User: The target is a bacterial acyl-CoA hydrolase: MQQELDSKTMQHHKLVLPEHMNHQGSLFGGYLLMWIDEVAYMTANLHFPGHRFVTIALDNVEFKHRIECGEIICFLALLEKQGNTSLTYRISVTGTREQSDKLLFETRVSFVSVDDKGKKVLLKI

The starting antibody Fv, numbered sequentially along each chain, heavy (HC) and light (LC), is: VH: EVKLEESGGGLVQAGGSMKLSCVASGFTFSDAWMNWVRQSPEKGLEWVAEIADASKDSATHYAESVKGRFSISRDDSRSTVYLQMNNLRAEDTGIYYCTRVEEGMFSVMAYWGQGTSVTVSS VL: DIVLTQSPASLAVSPGQRATISCRPSESLRGEKYAEMNWFQQKPGQPPKLLIYAGFLRASGVPARFTGSGSGTDFSLNIHPMEEDDIAMYFCQQGHKNIYTFGGGTKLEIK

Co-folded model of the target and the binder:
């Protein structure tokens, strides 16, 4: 199971562009969170195809590191916890180039599997 | 512990000048972006001015209502931000707060001083 | 400048009930549900205190009964259950395009 999930896990890279900047000249946190949500969602769908996932939680974390225009950052989503109807992924964001392999940000995203009416559905193995 | 202490307010006649100070402690002041926000019953909370850290050449930005009349500055050696207010008008009356915007991915005014009161009489 | 229209101007809520405060920006904020929309609480004689940032994230020490939500041009702050300690003014705030603007405020009282 874990090795099979790992083979479907991909690194995702983003180039930080001028349009992504907050007024202080650092990556706007809203875009970072949107990308984290997107990467986690894609990874969950690749690991557990045929499910409708909705995000139910995103952990609060400190935003200690600046991410500058022109940086390439790498996202990795790893399954941390699997319930009967829920998944929790740990998403790490690491630097490349000048901040090579430095952990810039880490959080957890939790999903629940639901039907068309929003009721919880058991995860298929 | 972050602390911001404003001073220099009081009563001033319209057309006059006043300089506010805000002394900071509990963080690396030279890395911080600092702001002034004022509050009055008529206009509520109104952002006034911002000063960046030294890596951005301490760049300044002002609300249109104060541009050309107010000047924000900083002294990193004293951990102090200033607001020089010239050609004051009755509409400048209010409580002036010093705020620190948290460095990072969100421009959040997370820390506020207690404020100093400015009254502009006609 | 983005104008934030906050409603209601005044709200009275019984303890244990839900208080809902609306904030409507004059233009859509970027970031969807992670928009740069902040909420502040201000008690008499005190400066504003940050409650919510990025639309829904609680500042350190803020109780779970405070929740933020919304996106685009429609944001809200919910307080449930209402407690006596929550009597205050509440302001929304955004920082898009190098300009900070605030809502007009909502006075929250005990009914």
């Amino acid at each position: 199971m874990q090795q099979e999930l790992d083979s479907k896990t991909m690194q995702h890279h983003k180039l930080v562009l001028p349009e992504h900047m907050n007024h202080q000249g650092s990556l706007f946190g809203g875009y970072l969170l949107m990308w984290i949500d997107e990467v986690a969602y894609m990874t969950a769908n690749l690991h557990f195809p045929g499910h409708r996932f909705v995000t139910i939680a995103l952990d609060n974390v400190e935003f200690k590191h600046r991410i500058e225009c022109g940086e390439i950052i790498c996202f990795l989503a790893l399954l941390e916890k699997q319930g009967n109807t829920s998944l929790t992924y740990r998403i790490s964001v690491t630097g490349t180039r000048e901040q090579s392999d430095k952990l810039l940000f880490e959080t957890r995203v939790s999903f629940v599997s639901v039907d068309d009416k929003g009721k919880k559905v058991l995860l298929k193995i | 512990e972050v602390k911001l202490e404003e001073s220099g307010g009081g009563l001033v006649q319209a057309g006059g000048s006043m300089k506010l100070s805000c002394v900071a402690s509990g963080f690396t002041f030279s890395d911080a972006w600092m702001n002034w926000v004022r509050q009055s019953p008529e206009k509520g909370l109104e952002w006034v001015a911002e000063i960046a850290d030294a890596s951005k050449d301490s760049a300044t930005h002002y609300a249109e209502s104060v541009k050309g009349r107010f000047s924000i500055s900083r002294d990193d050696s004293r951990s102090t931000v200033y607001l020089q207010m010239n050609n004051l008008r009755a509409e400048d009356t209010g409580i002036y707060y010093c705020t620190r915007v948290e460095e990072g991915m969100f421009s959040v005014m997370a820390y506020w001083g207690q404020g100093t009161s400015v009254t502009v009489s006609s | 400048d983005i104008v934030l229209t906050q409603s209601p101007a005044s709200l009275a809520v019984s303890p244990g009930q839900r208080a809902t405060i609306s904030c409507r920006p004059s233009e859509s904020l970027r970031g969807e549900k992670y928009a740069e929309m902040n909420w502040f609480q201000q008690k008499p004689g005190q400066p504003p205190k940050l409650l919510i940032y990025a639309g829904f994230l609680r500042a350190s020490g803020v109780p779970a009964r405070f929740t933020g939500s919304g996106s685009g041009t429609d944001f809200s702050l919910n307080i449930h259950p209402m407690e006596e300690d929550d009597i205050a003014m509440y302001f929304c705030q955004q920082g898009h395009k190098n300009i900070y603007t605030f809502g007009g405020g909502t006075k929250l009282e005990i009914k």

Every structure and effect discussed here is a computed prediction, not a measurement.

What happens to predicted binding when the antibody carries LC L57->F?

Expert: LC L57, in CDR-L2, only grazes target L33 and N60. Predicted binding stays about level, so the starting design remains the reference. The phenylalanine rests against target L33, L58 and N60, but the extra contact seems to add little.

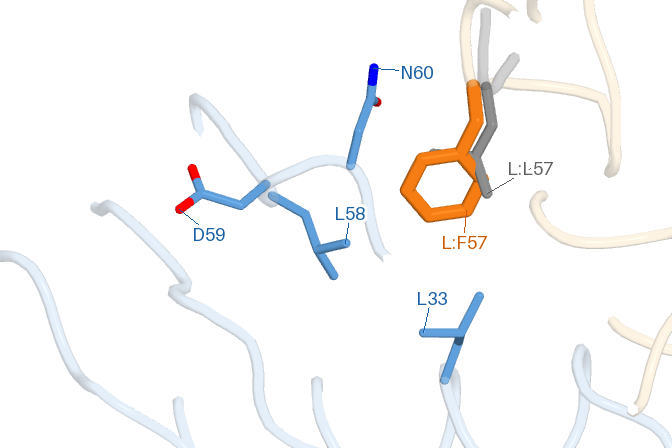
LC L57->F beside target L33, L58 and N60, with the old side chain gray, the new one orange and target residues blue. In every panel, a dashed line is a polar contact in that particular model; the description keeps to bonds found in a majority of the models.

User: How do the predictions categorise LC Y34->H + LC E36->Q: affinity-enhancing, affinity-reducing or affinity-neutral?

Expert: Both sit in CDR-L1. LC Y34 lies against target G30, L33 and M34 and hydrogen-bonds to D37, while LC E36 touches target F28. The pair is predicted to be strongly affinity-reducing. No reliable binding pose emerges. Histidine may be too short and polar to replace the tyrosine, but either substitution could be responsible.

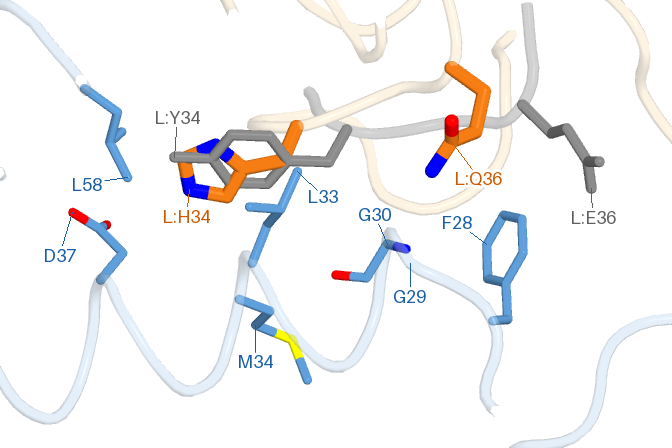
LC Y34->H + LC E36->Q, with target F28, G30, L33, M34 and D37.

User: Does the LC R30->L + LC Y34->L variant outperform the reference?

Expert: LC R30, also in CDR-L1, hydrogen-bonds to the backbone of target E19 and M21 and leans on F28 and Y31. LC Y34 covers the target helix bearing D37. No, the variant is predicted to underperform by a wide margin, and its placement is uncertain. Leucine side chains cannot supply either residue's hydrogen bonds, which may explain the drop.

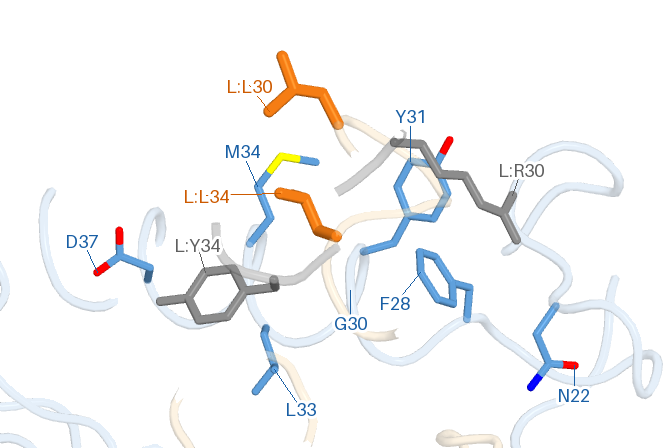
LC R30->L + LC Y34->L, with target F28, Y31, M34 and D37.

User: What does LC Y34->D alone do to modelled binding?

Expert: This removes the ring over target G30, L33 and M34 and the hydroxyl bonded to D37. Binding is expected to deteriorate. The aspartate finds no lasting contact, and LC R30 loses target E19, M21 and F28, although LC E32 picks up target F28, G30 and Y31. A short acid probably suits neither the nonpolar patch nor the negative charge of target D37.

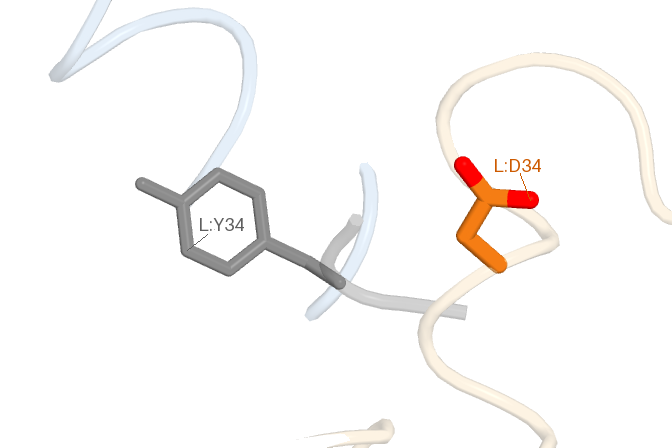
LC Y34->D, with the old binder overlaid on the new pose and no target residue near enough to draw.

User: Is HC V101->I + LC L57->M enhancing, reducing or neutral for computed affinity?

Expert: HC V101, in CDR-H3, brushes target Q24, and LC L57 brushes target L33 and N60. The prediction is affinity-neutral. The isoleucine still hardly reaches target Q24, while the methionine settles against target L58 and N60. Both positions look peripheral enough to tolerate similar hydrophobic residues.

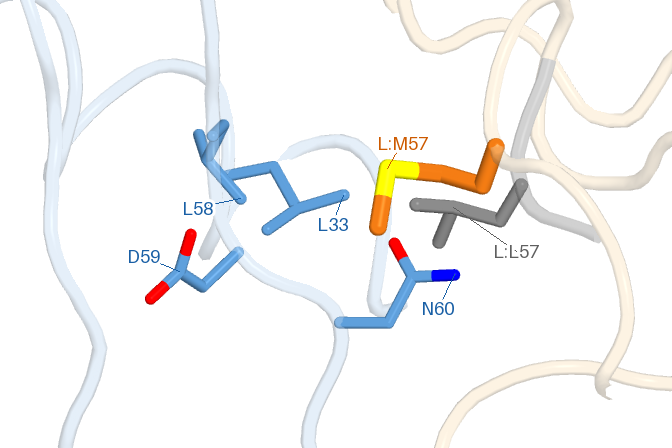
LC L57->M near target L33, L58 and N60.

User: Does HC E103->D + LC Y100->F beat the reference?

Expert: HC E103, in CDR-H3, skims target F63. LC Y100, in CDR-L3, touches and hydrogen-bonds to target H23. No, the two designs are predicted to perform alike. The aspartate forms a salt bridge with target R66, and HC S107 gains hydrogen bonds to target N22 and Q24. The phenylalanine still touches target H23 but lacks the bonding hydroxyl, so gains and losses may cancel.

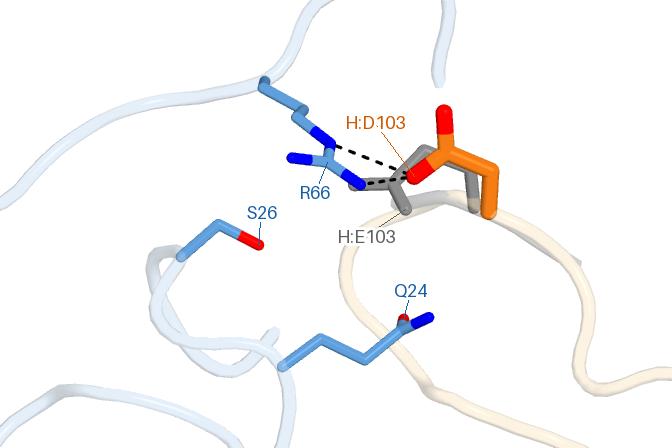
HC E103->D with target Q24, S26 and R66.

User: How does predicted binding respond to HC S107->P?

Expert: HC S107, in CDR-H3, hydrogen-bonds to target H23. Predicted binding improves, and this variant becomes the reference. Proline gives up that bond but nestles against target N22, H23 and Q24. The HC G104 backbone also gains a hydrogen bond to target Q24, and HC F106 reaches target G30. The proline ring probably fits this target loop while stiffening CDR-H3 in a useful shape.

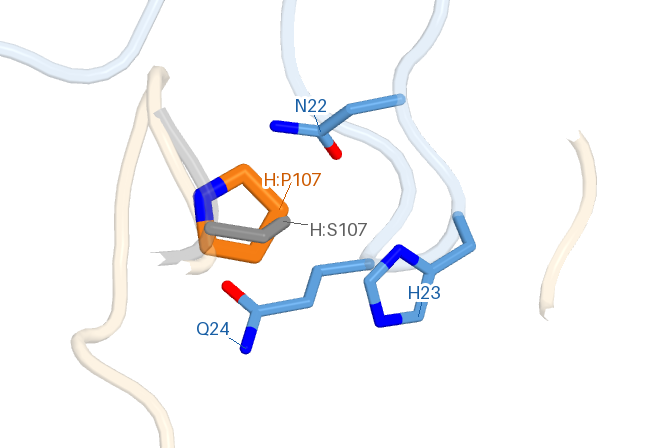
HC S107->P beside target N22, H23 and Q24.

User: Which predicted affinity category fits LC E36->G + LC N98->K?

Expert: LC E36 rests on target F28, and LC N98, in CDR-L3, on target H23. The pair is computed to be strongly affinity-reducing. Both contacts fade to a graze, and HC G104 loses its bond to target Q24. Glycine may leave a gap or loosen CDR-L1, and lysine may fit poorly beside the histidine, but their effects cannot be separated.

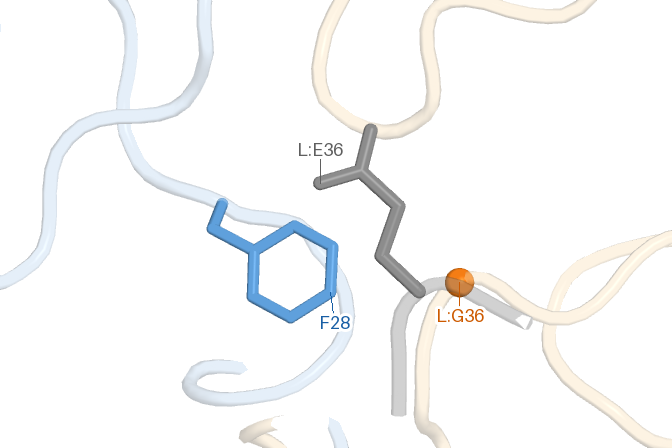
LC E36->G next to target F28.

User: Is HC F106->Y + LC F56->Y predicted to outperform the reference?

Expert: HC F106, in CDR-H3, sits among target F28, G29, G30, L33 and F63. LC F56, in CDR-L2, just reaches target L33. No, the variant is predicted to underperform. HC Y106 keeps only target F28 and F63, and LC Y56 has no stable partner. A hydroxyl may be unwelcome in the nonpolar site around HC 106, though the LC substitution could contribute.

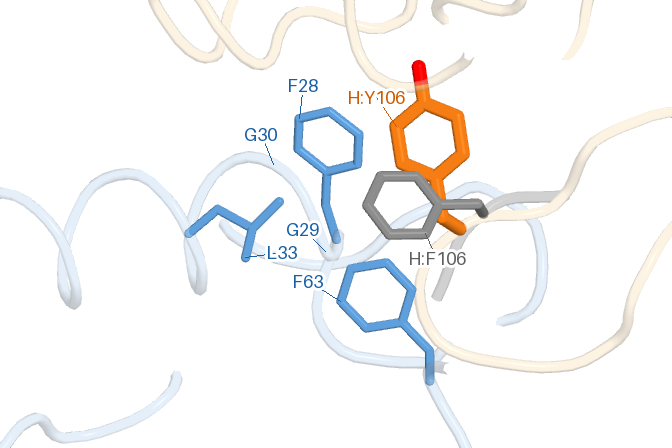
HC F106->Y among target F28, G29, G30, L33 and F63.

User: What is expected to happen to binding with HC E50->S + HC F106->W?

Expert: In the reference, HC E50 lightly touches target H23, and HC F106 occupies that same nonpolar site. Modelled binding deteriorates. The serine makes no consistent contact, the tryptophan misses target L33, and HC M105 trades packing on target G29 for I67. The bulkier ring may displace the loop, although losing the glutamate could also matter.

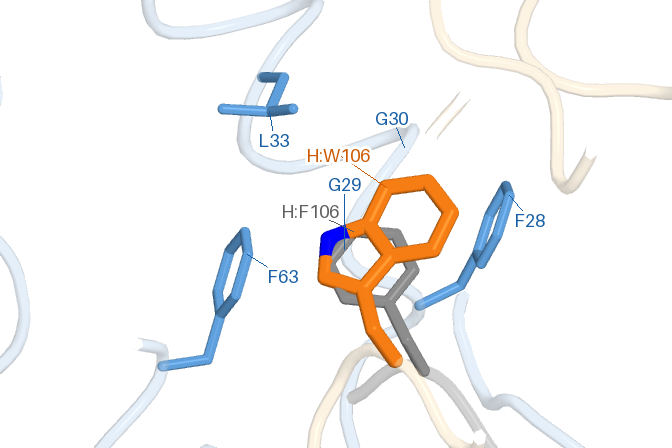
HC F106->W with target F28, G29, G30, L33 and F63.

User: How would you classify HC M105->G + LC E36->N for modelled affinity?

Expert: HC M105, in CDR-H3, contacts target L27, G29, L32 and F63, and its backbone hydrogen-bonds to N22 and G29. LC E36 meets target F28. The pair is predicted to be affinity-enhancing and becomes the reference. The glycine keeps only the backbone bond to target G29, and the asparagine grazes target F28. Elsewhere, LC Y34 gains target L58 and LC H96 gains target F28, while HC G104 loses target Q24. These contacts do not readily explain the gain. Perhaps glycine lets the loop sit with less strain.

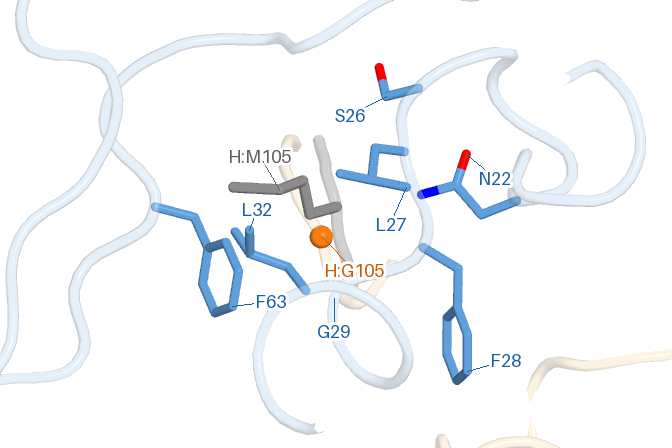
HC M105->G with target N22, L27, G29, L32 and F63.

User: Does HC G105->L outperform this new reference?

Expert: HC G105 holds target G29 backbone to backbone. No, leucine is predicted to underperform. It keeps that bond and adds packing against target L27, G29 and F63, while LC L57 shifts from target V61 to F63. This single substitution suggests that a bulky side chain here costs more in crowding or backbone strain than its contacts repay.

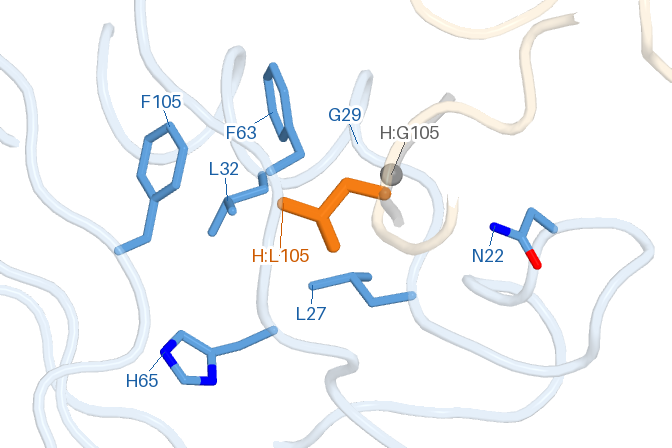
HC G105->L near target L27, G29, L32 and F63.

User: What becomes of computed binding with HC F106->L + LC R30->G?

Expert: HC F106 spans target F28, G29, G30, L33 and F63, and LC R30 grips target E19, M21, F28 and Y31. Predicted binding deteriorates sharply. The leucine misses target G30 and L33, the glycine holds nothing steadily, and LC Y34 loses its hydrogen bond to target D37. Trimming both side chains probably weakens neighbouring anchors at once.

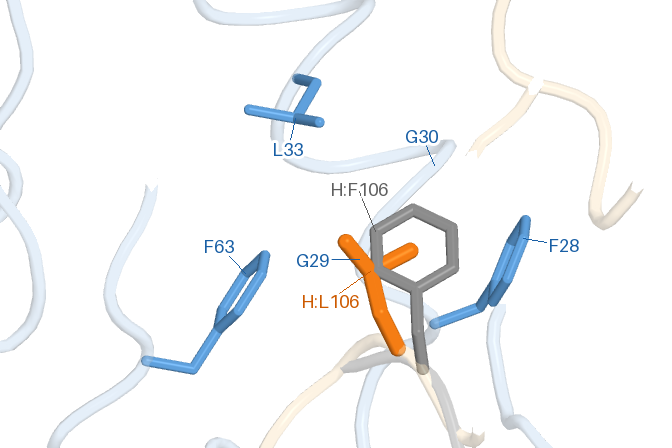
HC F106->L beside target F28, G29, G30, L33 and F63.

User: Is HC G105->D + LC F56->V expected to be affinity-enhancing, reducing or neutral?

Expert: HC G105 bonds to the backbone of target G29, and LC F56 now skims target L58. The prediction is strongly affinity-reducing. The aspartate keeps that bond, adds a backbone bond to target N22 and presses on L27, G29 and F63. The valine has no persistent contact. Burying a charge among nonpolar residues is a plausible cost, though the valine may share the blame.

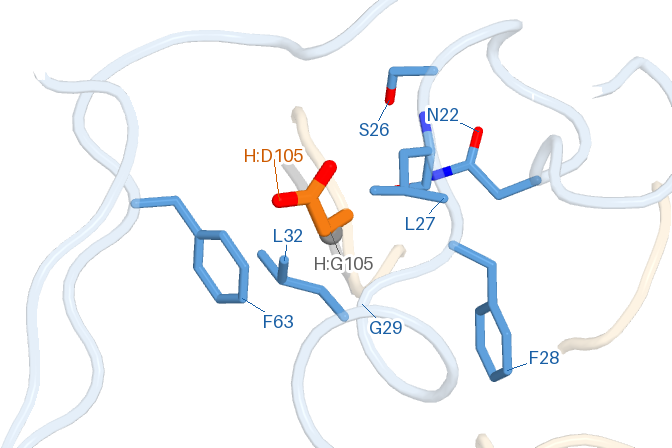
HC G105->D with target N22, L27, G29 and F63.

User: Does HC G105->S + HC F106->Y do better than the reference?

Expert: The glycine offers only its backbone to target G29, while the phenylalanine fills the site lined by target F28, L33 and F63. No, the variant is expected to underperform. The serine adds hydrogen bonds to target N22 and L27, and the tyrosine bonds to the backbone of target G30 but loses L33. The new bonds may not repay the cost of stripping water from these hydroxyls.

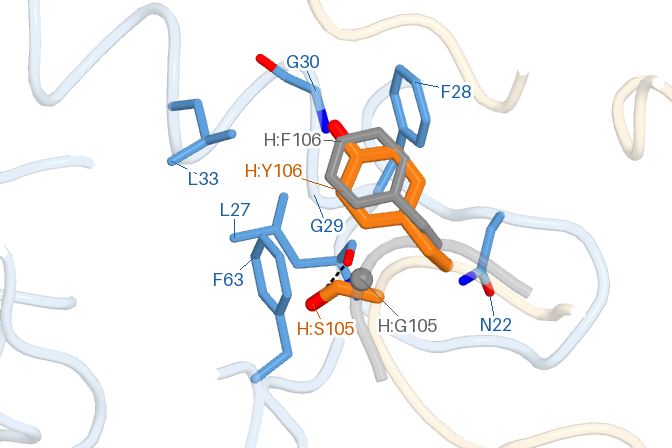
HC G105->S + HC F106->Y among target N22, L27, G30, L33 and F63.

User: What happens to modelled binding when the antibody carries LC F56->L + LC G95->Q?

Expert: LC F56 has only a faint contact with target L58, as does LC G95, in CDR-L3, with target H23. Predicted binding improves, making this the reference. The glutamine lies against target H23 and hydrogen-bonds to it, while the leucine makes no stable contact. LC N36 replaces LC H96 against target F28. Glutamine's reach and polar tip offer the likelier explanation, but no variant isolates it.

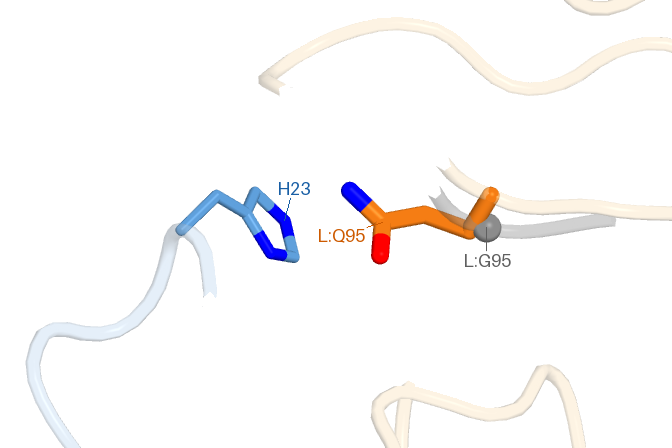
LC G95->Q beside target H23.

User: Which design is best overall?

Expert: The best carries HC M105->G + HC S107->P + LC E36->N + LC F56->L + LC G95->Q. It is predicted to bind far better than the starting design, with a confidently modelled interface.

Its sequence is: VH: EVKLEESGGGLVQAGGSMKLSCVASGFTFSDAWMNWVRQSPEKGLEWVAEIADASKDSATHYAESVKGRFSISRDDSRSTVYLQMNNLRAEDTGIYYCTRVEEGGFPVMAYWGQGTSVTVSS VL: DIVLTQSPASLAVSPGQRATISCRPSESLRGEKYANMNWFQQKPGQPPKLLIYAGLLRASGVPARFTGSGSGTDFSLNIHPMEEDDIAMYFCQQQHKNIYTFGGGTKLEIK

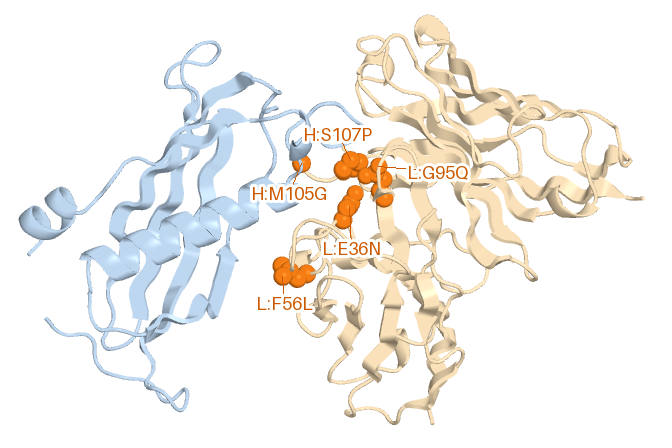
The whole final complex, with the target pale blue, the binder pale orange and side chains that differ from the start as orange spheres.

User: What does this target want from a binder?

Expert: Along the target helix bearing L33, M34 and D37, the predictions favor keeping LC Y34, whose ring packs while its hydroxyl bonds to target D37, alongside the salt bridge from LC K33. They also favor the long, hydrogen-bonding LC R30 for the backbone of target E19 and M21, and a plain phenyl ring at HC 106 among target F28, L33 and F63, though that evidence comes from paired substitutions.

Around target N22, H23 and Q24, they favor proline at HC 107, with polar partners for the histidine such as HC E50 and, probably, LC Q95. At HC 105 they favor glycine, whose backbone alone engages target G29. HC 101 and LC 57 appear tolerant of hydrophobic swaps.

The predictions argue against an acid at LC 34 and bulk at HC 105. Less directly, they disfavor charge at HC 105, a smaller, larger or more polar side chain at HC 106, shortening LC R30, and combining glycine at LC 36 with lysine at LC 98.